Biochemist: This site on a truncated long-chain-fatty-acid--CoA ligase from Carboxydothermus mixes greasy side chains with charged ones, many of them lysines. How does an antibody Fv cover the first kind while accommodating the second?

The target is: MTPREIEDVFYEYAEVLDVAVVGINEPLATENAVAFVVLKDKAYVEKLLEFCRTKLPPRYIPKKIIPVDFIPKTKTGKVLFGELKEKAI

The starting Fv, numbered sequentially along each chain, is: VH: QVQLVQSGAEVKKPGSSVKVSCKASGGTLNSDGISWVRQAPGQGLEWMGGITWIYGTTNYAQKFQGRVTITADESTSTAYMELSSLRSEDTAVYYCAREGEYLDVASGRIAIYNDIWGQGTTVTVSS VL: QSALTQPASVSASPGQSITISCTGTSSDVSSLNSVSWYQQHPGKAPKLLIFDTSSRPSGVSHRFSGSKSGNTASLTISGLQAEDEADYYCSSSISSYQDVFGTGTKVTVL

Predicted structure:
Amino acid sequence: MTPREIEDVFYEYAEVLDVAVVGINEPLATENAVAFVVLKDKAYVEKLLEFCRTKLPPRYIPKKIIPVDFIPKTKTGKVLFGELKEKAI
Amino acid sequence: QVQLVQSGAEVKKPGSSVKVSCKASGGTLNSDGISWVRQAPGQGLEWMGGITWIYGTTNYAQKFQGRVTITADESTSTAYMELSSLRSEDTAVYYCAREGEYLDVASGRIAIYNDIWGQGTTVTVSS
Amino acid sequence: QSALTQPASVSASPGQSITISCTGTSSDVSSLNSVSWYQQHPGKAPKLLIFDTSSRPSGVSHRFSGSKSGNTASLTISGLQAEDEADYYCSSSISSYQDVFGTGTKVTVL
Repeated sequence: MTPREIEDVFYEYAEVLDVAVVGINEPLATENAVAFVVLKDKAYVEKLLEFCRTKLPPRYIPKKIIPVDFIPKTKTGKVLFGELKEKAI
Repeated sequence: QVQLVQSGAEVKKPGSSVKVSCKASGGTLNSDGISWVRQAPGQGLEWMGGITWIYGTTNYAQKFQGRVTITADESTSTAYMELSSLRSEDTAVYYCAREGEYLDVASGRIAIYNDIWGQGTTVTVSS
Repeated sequence: QSALTQPASVSASPGQSITISCTGTSSDVSSLNSVSWYQQHPGKAPKLLIFDTSSRPSGVSHRFSGSKSGNTASLTISGLQAEDEADYYCSSSISSYQDVFGTGTKVTVL
């Protein structure tokens, strides 16, 4: 599965407002992947994991799920992956 | 660059209470938690408890359950720790620290780490 | 009460490498999870060096590295410098939103 396919699964959860899947190592591998999520309510992060377990094979679930207030983006809406990678390390 | 600035040193009598403040400056605490950690003279760090900012959910170490109250005022970006029924062994430096949090998938646990620390508040309990 | 056990002290000469262990020894910490490391100079607040066992925050020297094997985590300081003389603490989560600090290690640079 690609990072985008994983993000699409996260978006199926109603509490997810935004998501970015970032690899710690390059190229991206799921065993080193981190998901940054914007949730309507951060209390749902554990329930989000339960949801992911029903939708994703274990090897594709990012090793960390980090709730954040926003995902940094350029003015054109592109995710600033350099800033996210720094937060993931 | 968030900085945490704590209230000044306090001298207290046994049996009284102390309330220490922790104010964020240069940023906001609105999505982050705050931990409170103390250190008695010549001793190690001791986690006391924390508060998740948005929902006001508190978590206390069992040792302090019933004596510690952690609160927050979102409008002033200030967290508070109140320790009651003070004893001489409560003499310590009290730190606030911003909580970084993440769900660790392998354990299913919310992990805490403290990335920004206040300067510390010395509380002396003496008769 | 649960504790993470660390050696009381470690010393080495400038330029050497040292390793500080952190071992879970109570029923509350039967297996280490998400270990963090902190450095504390005398009279100063602690500073985060490592979180999530091996992750180094921005601005922390690459001379600091973390690892874990079984119920023991390790902090390694390579190329020891005089300013590394400080106290070092590990921490780990014993349950969601519940944390515990290790016993602390004094590092002396000879």

Structural biologist: Every structure and outcome here is computed, not measured, with effects judged by comparing predicted interfaces. Initially, VH L103 and V105 lie against target L49 and I65 and form backbone hydrogen bonds with I65 and K63, respectively. VL D52 makes a salt bridge to target K64.

Biochemist: VH E99 has no steady target contact. How does binding shift, if at all, with E99Q?

Structural biologist: Predicted binding shifts sharply upward, making this the working design. Q99 makes no steady contact either, but VH W53 now rests on target K42, P67 and V68, while VH I110 leaves target E46. Removing the charge may let the loops settle differently.

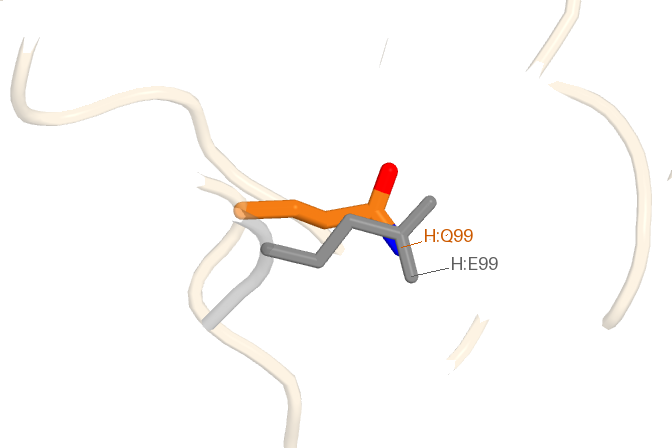
VH E99Q, with no target residue near enough to draw; close-ups show old side chains gray, new ones orange and target residues blue. Dashes in these pictures mark polar contacts in a single prediction; a bond that most other predictions lack is treated as absent in the text.

Biochemist: VH D104 grazes target K63, VL S55 rests on target I89, and VL R56 brushes I89. Do VH D104N, VL S55V and VL R56Y strengthen the hold?

Structural biologist: No, predicted binding gets much weaker. N104 still grazes K63, but both VL positions leave I89, and VH Y55 loses its hydrogen bond to target E46. Those losses may contribute, though no replacement is isolated.

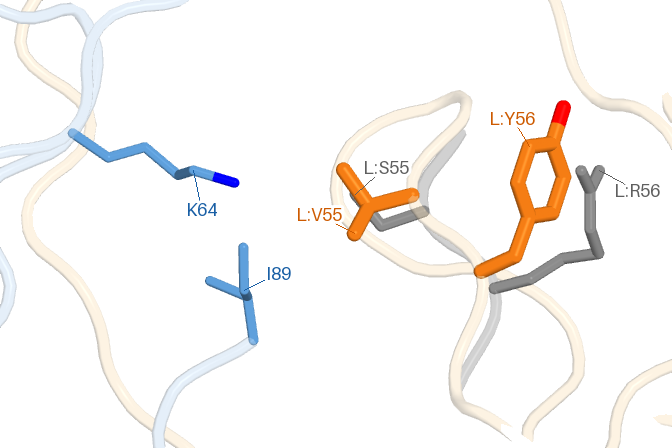
VL S55V and R56Y with target K64 and I89.

Biochemist: VH N30, G100 and R109 make no steady contact. Do N30S, G100R and R109L damage the interface?

Structural biologist: No, they likely benefit binding, and all three enter the working design. R100 hydrogen-bonds to the backbone of target K87, S30 brushes target D69, and L109 stays clear. Arginine's reach plausibly helps, but the credit belongs to the set.

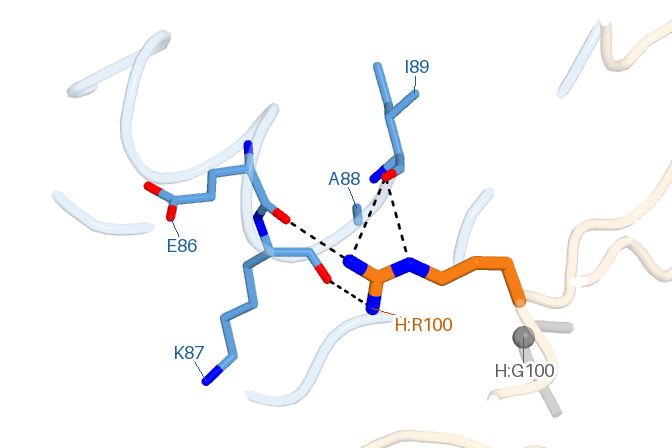
VH G100R with target E86, K87, A88 and I89.

Biochemist: VH W53 covers target K42, P67 and V68, while VL T53 and Q98 lack steady contacts. Could VH W53S, VL T53V and VL Q98T weaken the interaction?

Structural biologist: Yes, it likely weakens greatly. None of the new residues holds a contact, VH I54 leaves target P67, and VH Y55 loses target A43 and E46. Serine probably cannot replace the broad ring that supported this loop.

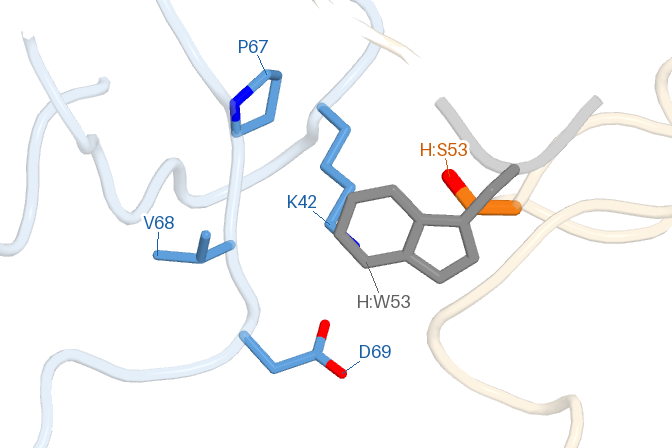
VH W53S with target K42, P67, V68 and D69.

Biochemist: I need something at least as good as the working design. Do VH T58A, VL Q98T and VL D99L, all at positions without steady contacts, clear that bar?

Structural biologist: No, the prediction falls short. The new residues make no steady contacts either, so contacts don't explain the drop.

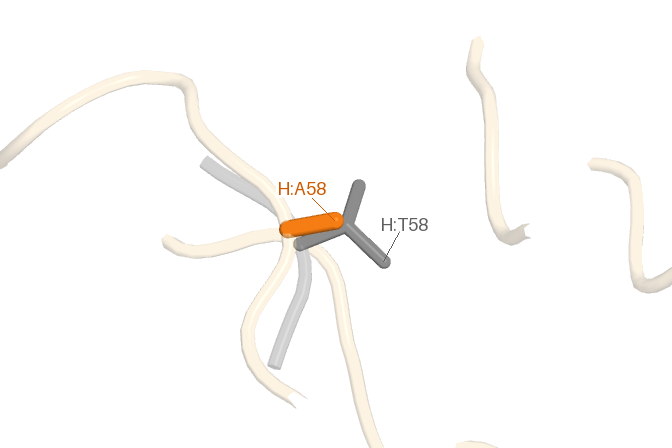
VH T58A, with no target residue near enough to draw.

Biochemist: How does binding shift with VH T28S, VH W53S and VL S95A? Of the old residues, only W53 holds the target, at K42, P67 and V68.

Structural biologist: It shifts downward in the prediction. S53 merely skims K42, and the others remain out of contact. The missing ring is again the natural suspect.

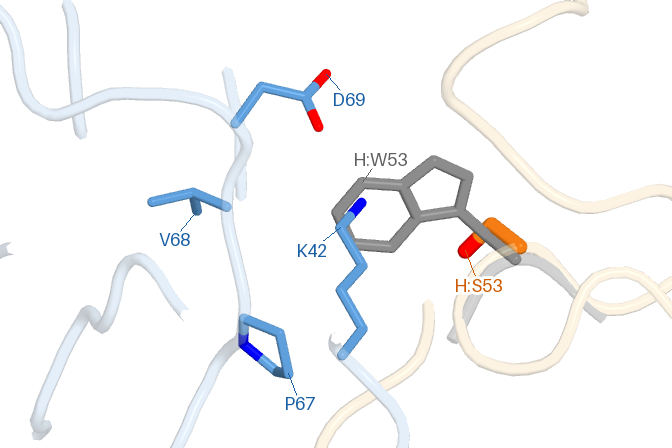
VH W53S beside target K42, P67, V68 and D69.

Biochemist: VH S30 brushes target D69, and VH Y113 brushes A88 and I89. VH L103 nestles among target V45, E46, L49 and I65. Do S30Y, L103R and Y113W strengthen binding?

Structural biologist: No, it is predicted to be much weaker, and the model finds no reliable placement for the Fv. Arginine's charge may suit that largely greasy patch poorly, though the other replacements add bulk too.

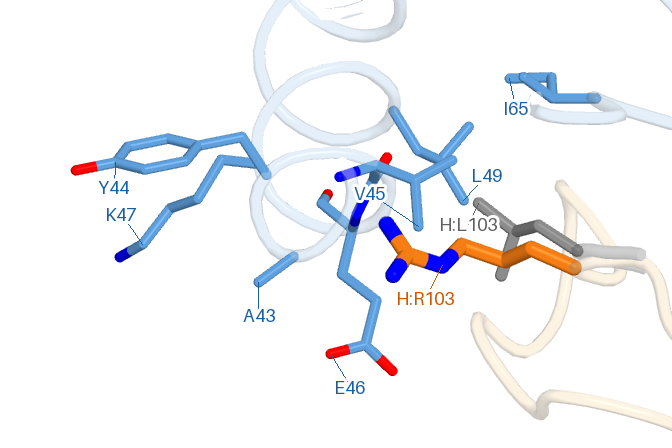
VH L103R laid onto the earlier pose, with target V45, E46, L49 and I65.

Biochemist: Do VH W53P, VH L103V and VL D99E damage the interface? W53 and L103 sit on those same patches, and D99 has no steady contact.

Structural biologist: Yes, binding likely suffers badly. P53 and E99 make no steady contact. V103 keeps target V45 and I65, including the backbone bond, but loses E46 and L49. Hydrogen bonds from VH S31 to target D69 and VH Y55 to target E46 also vanish. Losing tryptophan may again be involved.

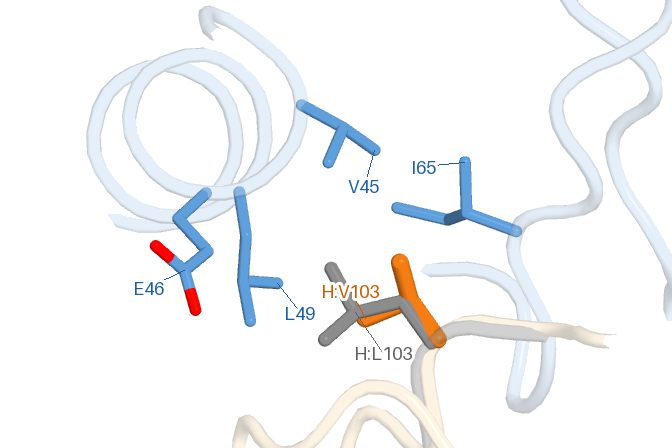
VH L103V with target V45, E46, L49 and I65.

Biochemist: VH I54 leans on target K42 and P67, VH D104 grazes K63, and VL D52 pairs with K64. Could VH I54F, VH D104R and VL D52N weaken the interaction?

Structural biologist: Yes, it is expected to weaken severely, and no dependable pose emerges. Removing two carboxylates and adding arginine beside lysines seems unfavorable, and phenylalanine might crowd its site.

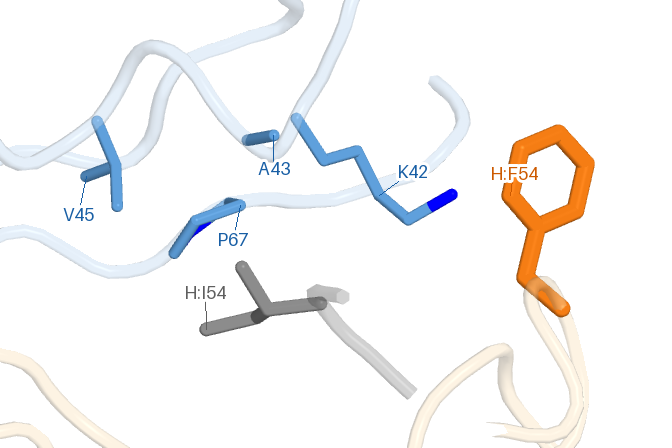
VH I54F laid onto the earlier pose, with target K42, A43, V45 and P67.

Biochemist: VH T28 has no steady contact. Does T28S alone meet the working design's standard?

Structural biologist: Yes, it roughly matches it in the prediction, but isn't carried forward. S28 also stays clear, so this replacement probably didn't cause the earlier drop alongside W53S.

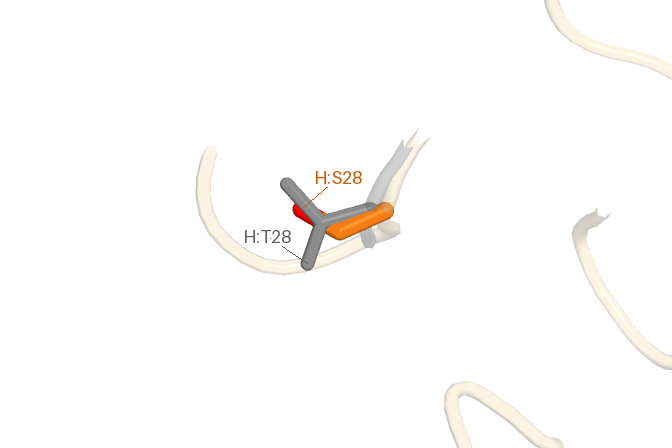
VH T28S, with no target residue near enough to draw.

Biochemist: VH I54 touches target K42 and P67, VH L103 occupies its greasy patch, and VH V105 fits against target L49, I61 and K63 through I65. How does binding shift with I54D, L103M and V105L?

Structural biologist: Predicted binding shifts far downward, with the pose left uncertain. Aspartate removes a hydrophobic surface, and the longer side chains might disturb the backbone pairing, but these effects can't be separated.

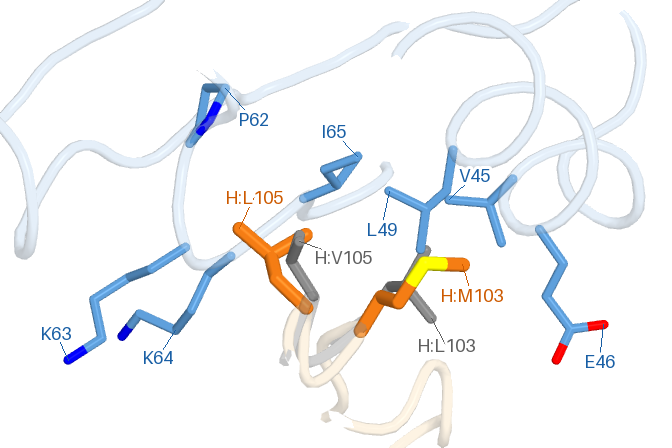
VH V105L and L103M laid onto the earlier pose, with target V45, L49, K63 and I65.

Biochemist: VH R100 bonds to target K87's backbone, VH V105 sits in that same niche, and VH G108 skims target E46 and L49. Do R100A, V105Q and G108F tighten the grip?

Structural biologist: No, the modelled grip is far weaker, with no trustworthy pose. Alanine cannot make arginine's bond, glutamine brings polarity to a greasy spot, and phenylalanine may not fit where glycine did.

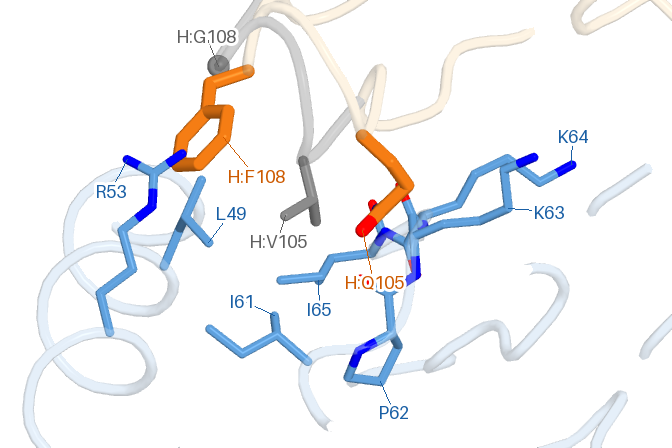
VH V105Q and G108F laid onto the earlier pose, with target L49, R53, I61 and I65.

Biochemist: VH Y102 lies against target K64, while VH L103 and V105 both grip target I65. Do Y102D, L103V and V105S harm the interface?

Structural biologist: Yes, binding likely suffers heavily, and the Fv can't be placed with confidence. All three shrink, probably stripping too much nonpolar surface from the loop.

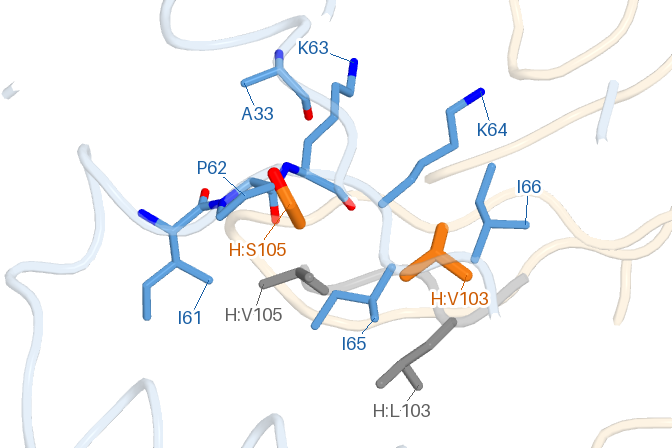
VH V105S and L103V laid onto the earlier pose, with target I61, K63, K64 and I65.

Biochemist: VH L103 touches target V45, E46, L49 and I65, VH Y113 brushes A88 and I89, and VL T53 has no steady contact. Could VH L103V, VH Y113F and VL T53V weaken the interaction?

Structural biologist: Unlikely; it should stay similar, so the working design stands. V103 retains V45, I65 and the backbone bond, F113 brushes A88, and V53 stays clear. Valine thus seems tolerable at VH 103, which points toward its companions in the earlier losses.

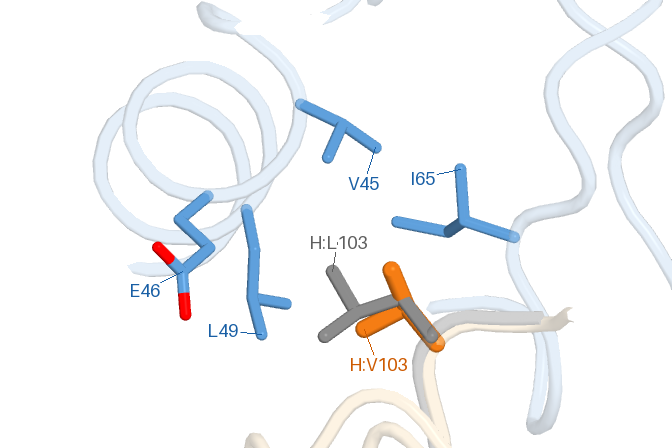
VH L103V beside target V45, E46, L49 and I65.

Biochemist: VL F51, in the framework, rests on target I89, while VH A111 and VL S93 lack steady contacts. Do VH A111L, VL F51V and VL S93N at least equal the working design?

Structural biologist: Yes, they are predicted to surpass it, and all are kept. V51 still touches I89, while L111 and N93 make no steady contact. VL S55 gains packing against target I89, and VH R100 against target K87. The Fv may seat more closely there, though no replacement is isolated.

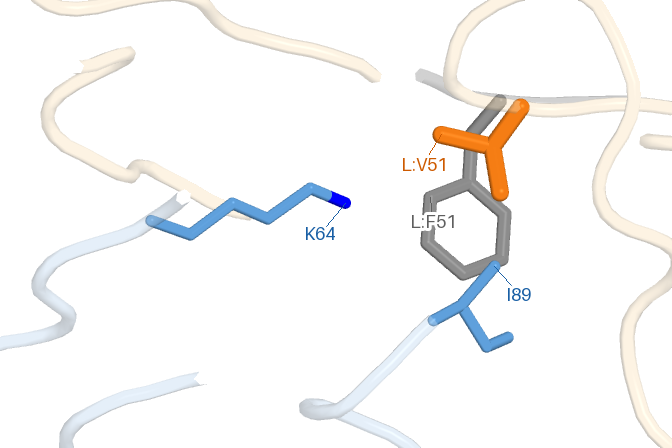
VL F51V with target K64 and I89.

Biochemist: Which design comes out best overall?

Structural biologist: That last one, with a confidently modelled interface and predicted binding far better than the start's. It carries VH N30S, E99Q, G100R, R109L and A111L, plus VL F51V and S93N.

Its sequence is: VH: QVQLVQSGAEVKKPGSSVKVSCKASGGTLSSDGISWVRQAPGQGLEWMGGITWIYGTTNYAQKFQGRVTITADESTSTAYMELSSLRSEDTAVYYCARQREYLDVASGLILIYNDIWGQGTTVTVSS VL: QSALTQPASVSASPGQSITISCTGTSSDVSSLNSVSWYQQHPGKAPKLLIVDTSSRPSGVSHRFSGSKSGNTASLTISGLQAEDEADYYCSSNISSYQDVFGTGTKVTVL

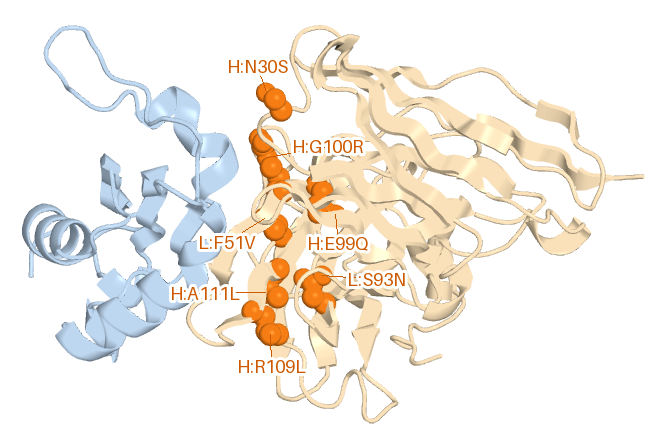
The final complex, with the target pale blue, the binder pale orange and side chains that differ from the start as orange spheres.

Biochemist: So what does this target want?

Structural biologist: The predictions favor leucine or valine at VH 103 and valine at VH 105, covering the patch around target I65 and pairing with its backbone. They favor tryptophan at VH 53 and isoleucine at VH 54 over target K42 and P67, and glutamine rather than glutamate at VH 99.

Around that core, the best model pairs VL D52 with target K63 and K64, and VH D32 with K87, which also meets VH R100 despite their like charges. VH Y102 covers target K64, VH Y55 and S31 hydrogen-bond to E46 and D69, and VL V51, S55 and P57 surround I89.

The predictions argue against shrinking VH W53, putting charged or polar groups on the greasy patch, and removing carboxylates near the lysines, though all these warnings rest on combined replacements.